How does a small protein hold on to a surface where greasy side chains lie among charged ones? Our target, large ribosomal subunit protein bL17 from Leptospirillum, poses that problem. The site mixes leucine, isoleucine and phenylalanine with arginine, lysine and aspartate, and a partner must pay for any water it strips from those charges.

Here is the target: MRHRMQGRQFGRDSRHRQAMFRSMITSFFEHEKIETTTMKAKELKPMIEKMITKARVKNINILRDLLKTIRDKDVAFHLLDEIAPRFSTRPGGYTRIVKTRRRIGDGAEMAILELVESGRSLSDKRKSELAAQKPKKKSSEETKSSDKEVAAKS

And here is our starting design, an 85-residue minibinder: DDPDEKGELARYMPGYIDDAGEPIEFNDAILRLLNRSYREMFRLEDDLRDAADDGDALDRADDAMDDFLARFFDELDRLLREQRQ

Co-folded model of the target and the binder:
Amino acid sequence: MRHRMQGRQFGRDSRHRQAMFRSMITSFFEHEKIETTTMKAKELKPMIEKMITKARVKNINILRDLLKTIRDKDVAFHLLDEIAPRFSTRPGGYTRIVKTRRRIGDGAEMAILELVESGRSLSDKRKSELAAQKPKKKSSEETKSSDKEVAAKS
Amino acid sequence: DDPDEKGELARYMPGYIDDAGEPIEFNDAILRLLNRSYREMFRLEDDLRDAADDGDALDRADDAMDDFLARFFDELDRLLREQRQ
């Protein structure tokens, strides 16, 4: 059903950009931090904070909205059950940007976007479960998901 | 149908509230929907992951997820309405 639109060129570029941001947001809520360019971190911050504010209420419409962006149900539930309750009394300012250094290849200004209150991340839980089953599989994918990760990686 | 109706989605759903702040009760039909939908969504998540560097495959996987979510929430809304009547 989703077909061509007027300005298909813009729609395609916008769609791929949105998919990139959905992946970065999902990775952020899984790891409770993400390293990316300062520009992307500044763009992500309001999107992430708005989602945290929404997630402070557990209702079906909120779950629906979150799943439009977070395409991993376990991450969406982690946000609702674990992350958002940390901020139930805070009016905002759930994240901070910490500049790190310039990236070696292209000199891009890099930063870490992270929650101001951290806990045991879903990533830590998944690593613990994986180590109990298959200790040989390491999470090199974890570091790649912060910048270039596409949905093809588990 | 099956006594094994405790899927991962069903584990997370207790505690949901309506717009008035009242707890929502999930009957057996809703719980069965949640359990069926968990496996379907897991497969769609895998399709997104497998789409990698193929932009057309990624577009198809995104569309499939959007279609699934629309159908899932439409059915859930219907079942919740029936429960409250």

Everything I say about binding comes from a calculation on a modelled interface, so neither structures nor outcomes are measured.

## Step 1: Met41 and Asp66

We begin with glutamate in place of Met41 and isoleucine in place of Asp66, and computed binding goes down sharply. On helix 2, Glu41 gains a salt bridge to the target's Lys73 but sits near its Asp72 and Asp74. On helix 3, Ile66 only rests against target Arg71, where aspartate paired charges. The binder also shifts, and either mutation could be responsible.

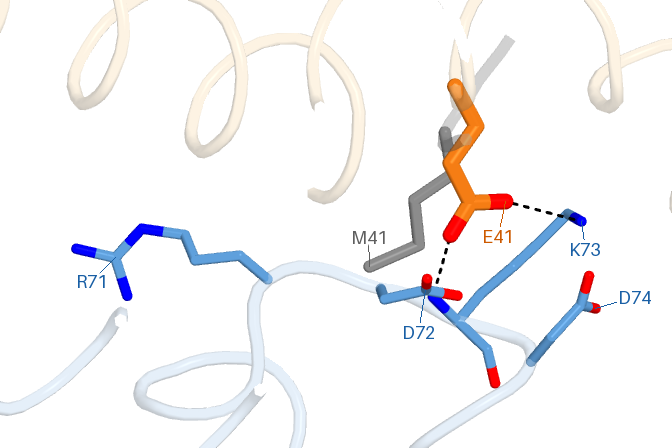
Glutamate (orange) in place of Met41 (gray, overlaid), with target Arg71, Asp72, Lys73 and Asp74 in blue. Dashes in these pictures mark polar contacts in a single prediction; some don't hold up in repeat predictions, and the text doesn't count them.

## Step 2: Glu45 and Asp59

Aspartate in place of Glu45, with glutamate in place of Asp59, is strongly disfavored by the calculation. The shorter Asp45 still pairs with target Lys73 but misses its backbone. Glu59 leaves target Arg12 and Arg15 for His16. Both charges are preserved, which suggests that reach matters too.

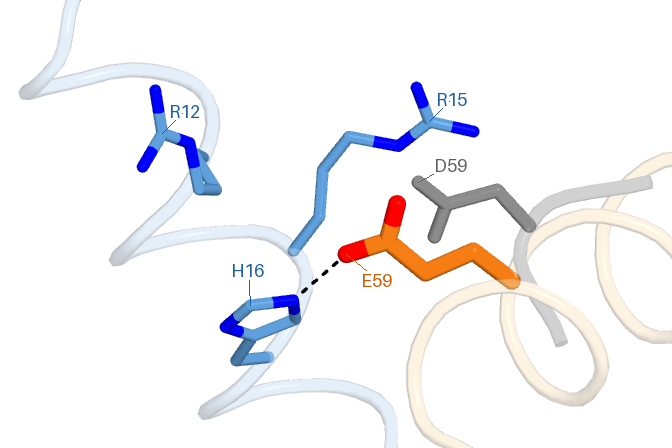
Glutamate in place of Asp59, with target Arg12, Arg15 and His16.

## Step 3: Asp62

Lysine in place of Asp62 is predicted to diminish binding greatly. This helix 3 aspartate forms a salt bridge with target Arg22, so lysine plausibly turns attraction into repulsion. The variant cannot be placed reliably, leaving its contacts unknown.

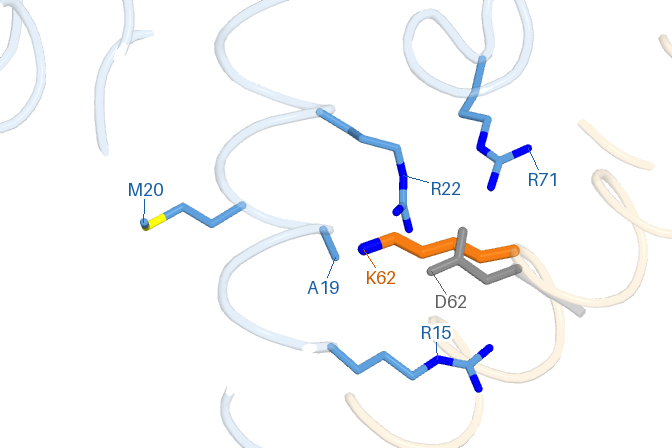
Lysine in place of Asp62, overlaid on the earlier pose near target Arg15, Arg22 and Arg71.

## Step 4: Asp50

With leucine in place of Asp50, computed binding stays about level. Neither side chain at this helix 2 position makes lasting contact with the target, and we keep the starting design.

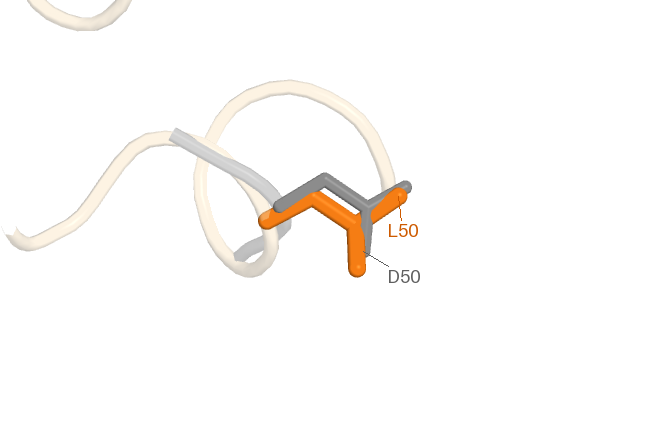
Leucine in place of Asp50, with no target residue near enough to draw.

## Step 5: Met13 and Asp56

Isoleucine in place of Met13 and alanine in place of Asp56 send computed binding down. Methionine reaches from helix 1 to the target's Leu63 and Phe77, whereas the branched isoleucine finds no stable partner. Alanine gives up a salt bridge to target Arg12. We cannot separate the two losses here.

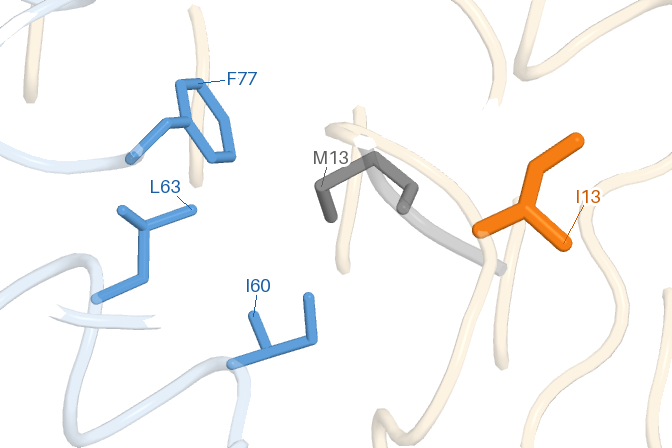
Isoleucine in place of Met13, with target Ile60, Leu63 and Phe77.

## Step 6: Tyr16 and Phe73

A design with leucine in place of Tyr16 and isoleucine in place of Phe73 is predicted to bind far more weakly. The two rings, one on a loop and one on helix 3, together cover the target's hydrophobic Ile60, Leu63, Leu67, Phe77 and Leu80. Leu16 touches only target Lys58, and Ile73 only Arg64, so uncovering that patch is the likely cost.

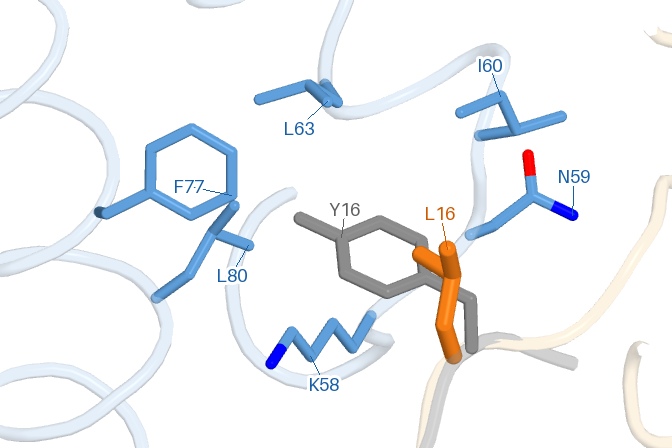
Leucine in place of Tyr16, with target Lys58, Ile60, Leu63 and Phe77.

## Step 7: Met13

Serine in place of Met13 is disfavored by the calculation. It hydrogen-bonds to target Lys58 but abandons Leu63 and Phe77. Apparently a small polar side chain does not repay the lost nonpolar contact.

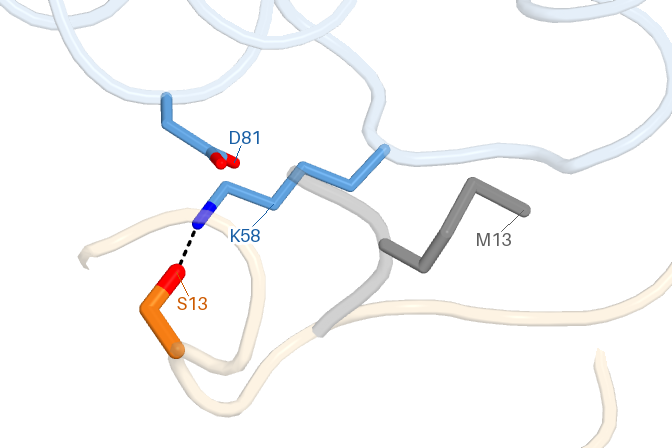
Serine in place of Met13, with target Lys58 and Asp81.

## Step 8: Met41 and Met65

Computed binding goes down with glutamate in place of Met41 and glutamine in place of Met65. Glu41 again pairs with target Lys73 while approaching the negative Asp72, and the binder again shifts. Gln65 stays against target Arg71 and adds a hydrogen bond. Perhaps the new polar bonds fail to offset repulsion and lost hydration.

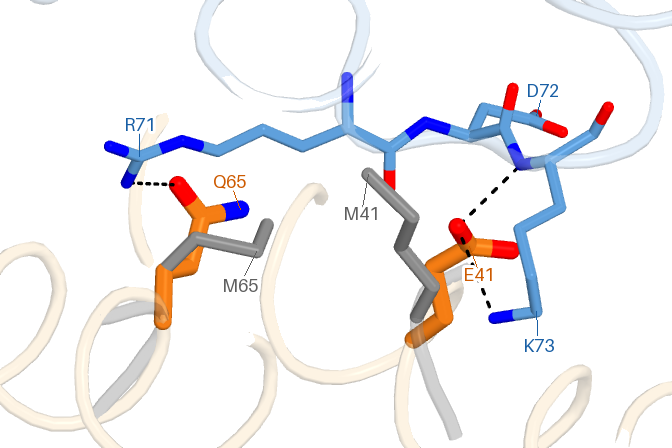
Glutamate in place of Met41 and glutamine in place of Met65, with target Arg71, Asp72 and Lys73.

## Step 9: Phe73

Glycine in place of Phe73 is predicted to diminish binding severely. The ring lies against target Ile60, Leu63, Arg64 and Leu67, and without it no dependable arrangement of the complex emerges. Glycine offers no side chain and may also loosen the helix.

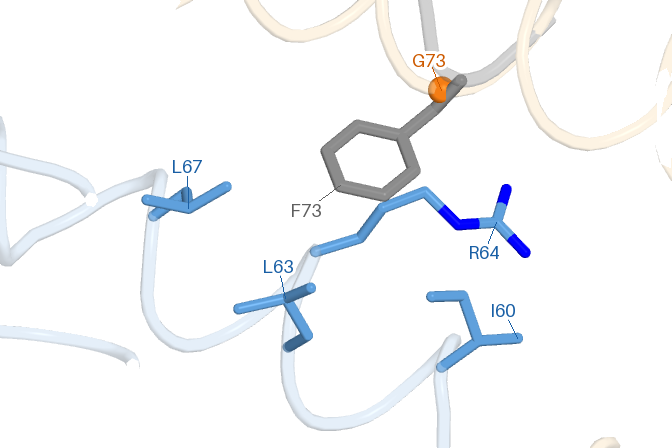
Glycine in place of Phe73, with target Ile60, Leu63, Arg64 and Leu67.

## Step 10: Tyr38 and Asp50

Tryptophan in place of both Tyr38 and Asp50 leaves computed binding essentially unchanged. Trp38 leans on target Lys73 just as tyrosine does, and position 50 remains outside the interface. The larger rings find no new partners.

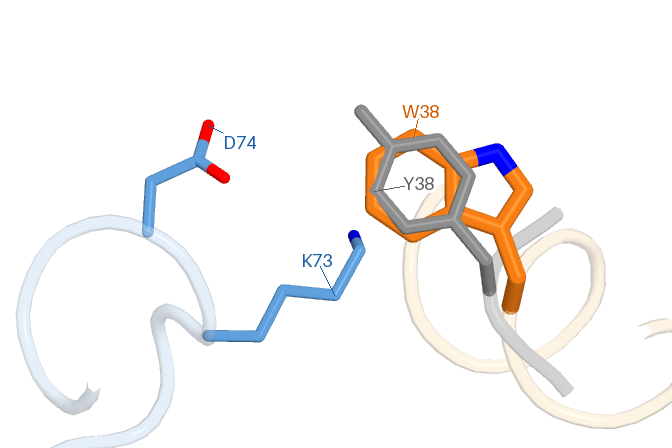
Tryptophan in place of Tyr38, with target Lys73 and Asp74.

## Step 11: Tyr16 and Arg49

Glutamine in place of Tyr16, alongside methionine in place of Arg49, is heavily disfavored by the calculation. Tyrosine's broad contact shrinks to a light brush with target Lys58, Asn59 and Leu80. Position 49 has no regular partner either way, so I suspect the polar glutamine, although it is not tested alone.

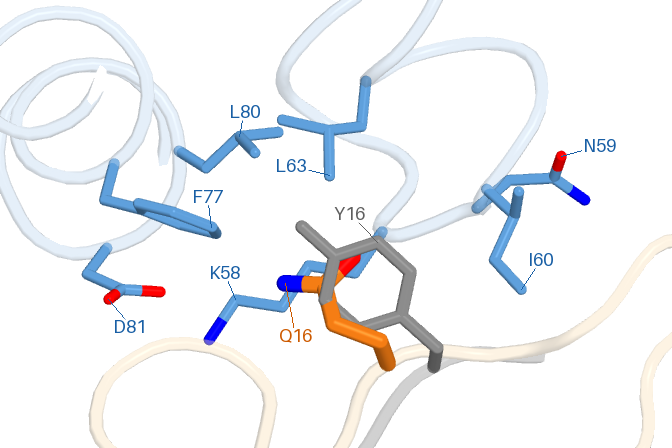
Glutamine in place of Tyr16, with target Lys58, Asn59, Phe77 and Leu80.

## Step 12: Ile17 and Phe42

With leucine in place of Ile17 and asparagine in place of Phe42, computed binding goes up. In the loop, Leu17 keeps a backbone-to-backbone hydrogen bond with target Lys58 and adds another with Ile60. On helix 2, Asn42 hydrogen-bonds to target Lys73, which phenylalanine only grazes. Either bond could help, and both mutations enter the best design so far.

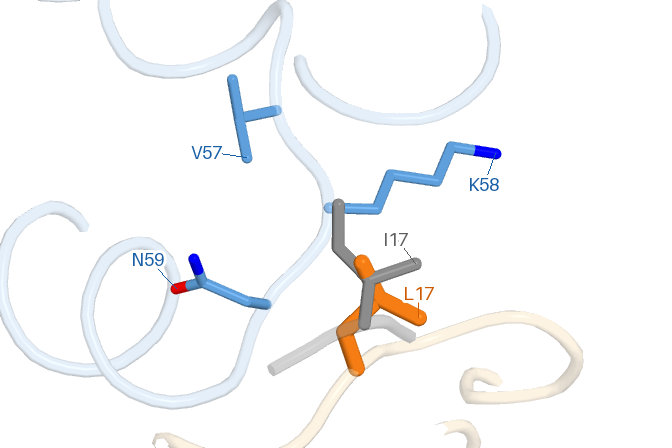
Leucine in place of Ile17, with target Val57, Lys58 and Asn59.

## Step 13: Phe73

On that new background, alanine in place of Phe73 takes computed binding down steeply. The ring's packing disappears, leaving a backbone hydrogen bond to target Arg64. Alanine suits a helix, so missing bulk explains this and the glycine result better than flexibility does.

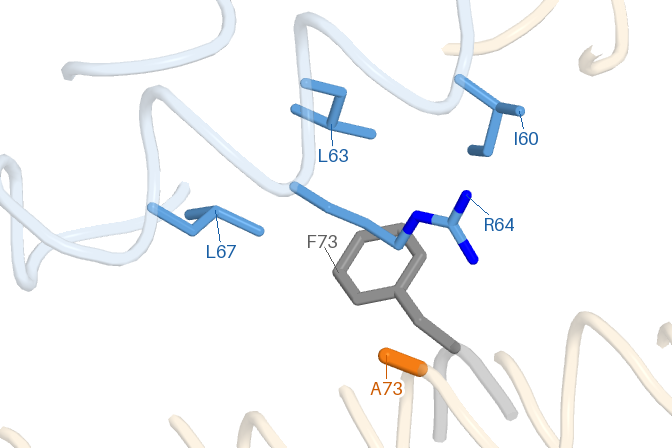
Alanine in place of Phe73, with target Ile60, Leu63, Arg64 and Leu67.

## Step 14: Tyr16

Methionine in place of Tyr16 is predicted to boost binding. In the best design so far, tyrosine touches target Lys58, Asn59, Phe77 and Leu80. Methionine trades Leu80 for Ile60 and Leu63, while the backbones of binder Tyr12 and Pro14 gain hydrogen bonds to target Lys58. A flexible nonpolar chain may let the loop settle better. We carry Met16 forward.

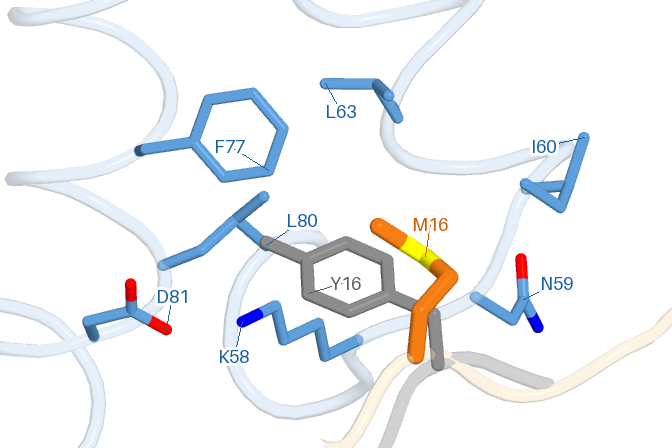
Methionine in place of Tyr16, with target Lys58, Ile60, Leu63 and Phe77.

## Step 15: Glu45

Histidine in place of Glu45 makes little difference to computed binding. Glutamate's salt bridge and hydrogen bond to target Lys73 vanish, and histidine lies against Arg71 and Asp72. Relief of repulsion from that aspartate may balance the loss. Glu45 stays.

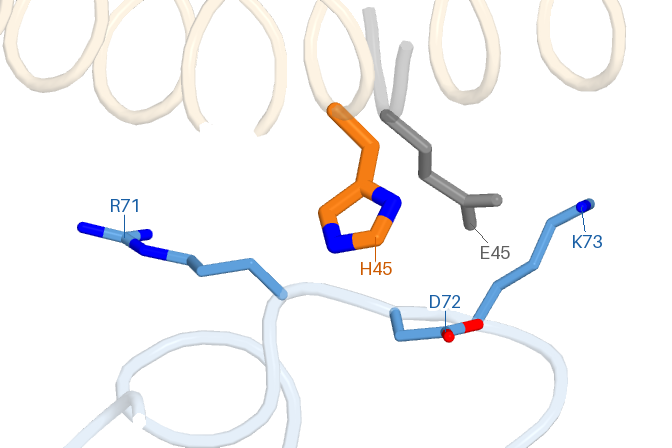
Histidine in place of Glu45, with target Arg71, Asp72 and Lys73.

## Step 16: Pro14 and Ala70

Given glutamate in place of Pro14 and aspartate in place of Ala70, the design is predicted to bind more tightly. Glu14 retains the loop's backbone bond to target Lys58. Position 70, previously unengaged, forms a salt bridge to target Arg64, while binder Asp77 loses its own. The new pairing may be better placed, but neither mutation is isolated, and we keep both.

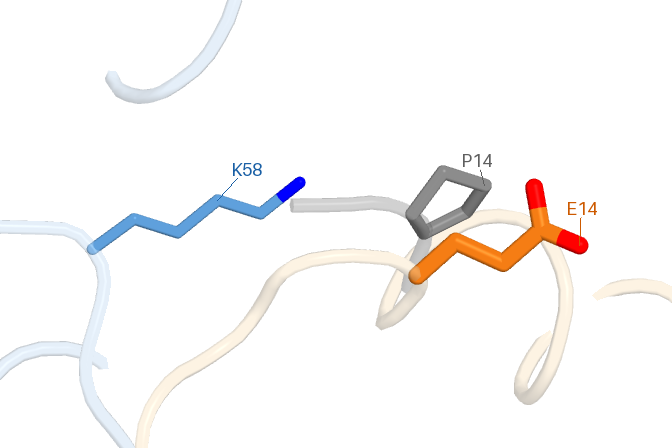
Glutamate in place of Pro14, with target Lys58.

## Step 17: Asp63

Computed binding hardly moves with proline in place of Asp63. A salt bridge to target Arg15 goes, and proline usually strains a helix. New contacts from binder Leu58 to target Ala19, and from binder Asp59 to target Arg12 and His16, may compensate. We retain aspartate.

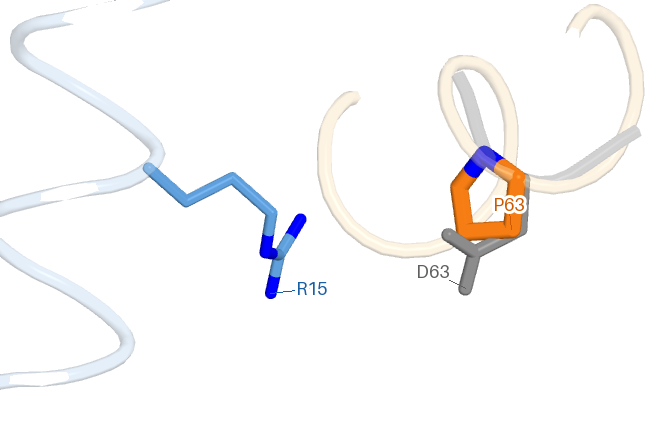
Proline in place of Asp63, with target Arg15.

## Step 18: Met16

Valine in place of Met16 is neither favored nor disfavored by the calculation. It holds target Lys58, Asn59 and Ile60 but falls short of Leu63 and Phe77. Binder Met13 now reaches that leucine, possibly filling in. Methionine remains at position 16.

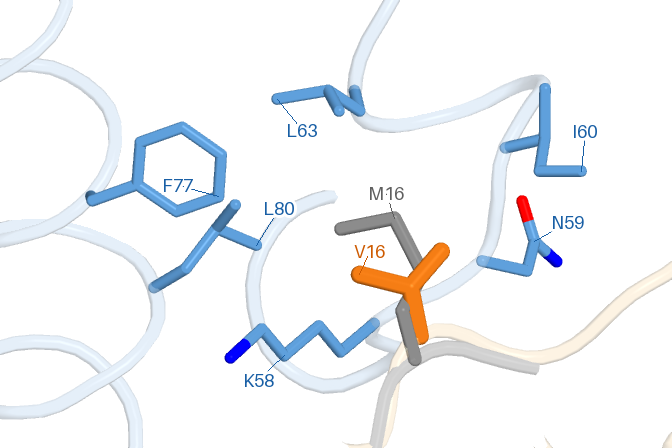
Valine in place of Met16, with target Lys58, Ile60, Leu63 and Phe77.

## What this target wants

The best design overall comes from step 16 and is predicted to bind far more tightly than the start. It carries Glu14, Met16, Leu17, Asn42 and Asp70: DDPDEKGELARYMEGMLDDAGEPIEFNDAILRLLNRSYREMNRLEDDLRDAADDGDALDRADDAMDDFLDRFFDELDRLLREQRQ

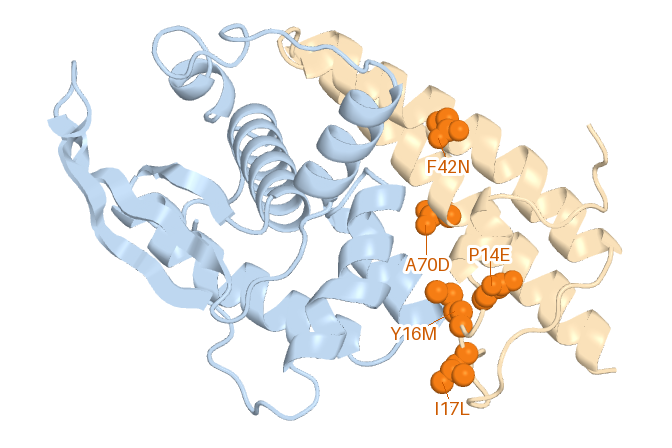
The final complex, with the target pale blue, the binder pale orange and the mutated side chains as orange spheres.

The predictions favor covering the target's Ile60, Leu63, Leu67 and Phe77 with nonpolar side chains: the binder's Phe73 ring, Met13, and methionine or valine at 16. Beside them, the binder's loop lays its backbone against target Lys58 and Ile60 through Leu17.

Around that patch, they favor acids along helix 3, with binder Asp59, Asp62, Asp66 and Asp70 meeting target Arg15, Arg22, Arg71 and Arg64. Of these, only Asp62 is tested alone. Near target Lys73, the preferred design uses the uncharged Met41 and Asn42, while binder positions 38, 45, 50 and 63 each tolerate at least one substitution.

For predicted binding, avoid shrinking Phe73, putting serine at 13 or reversing the charge at 62. On the less direct evidence of paired mutations, also be wary of glutamine at 16 and of glutamate at 41, where the target's lysine has aspartates on both sides.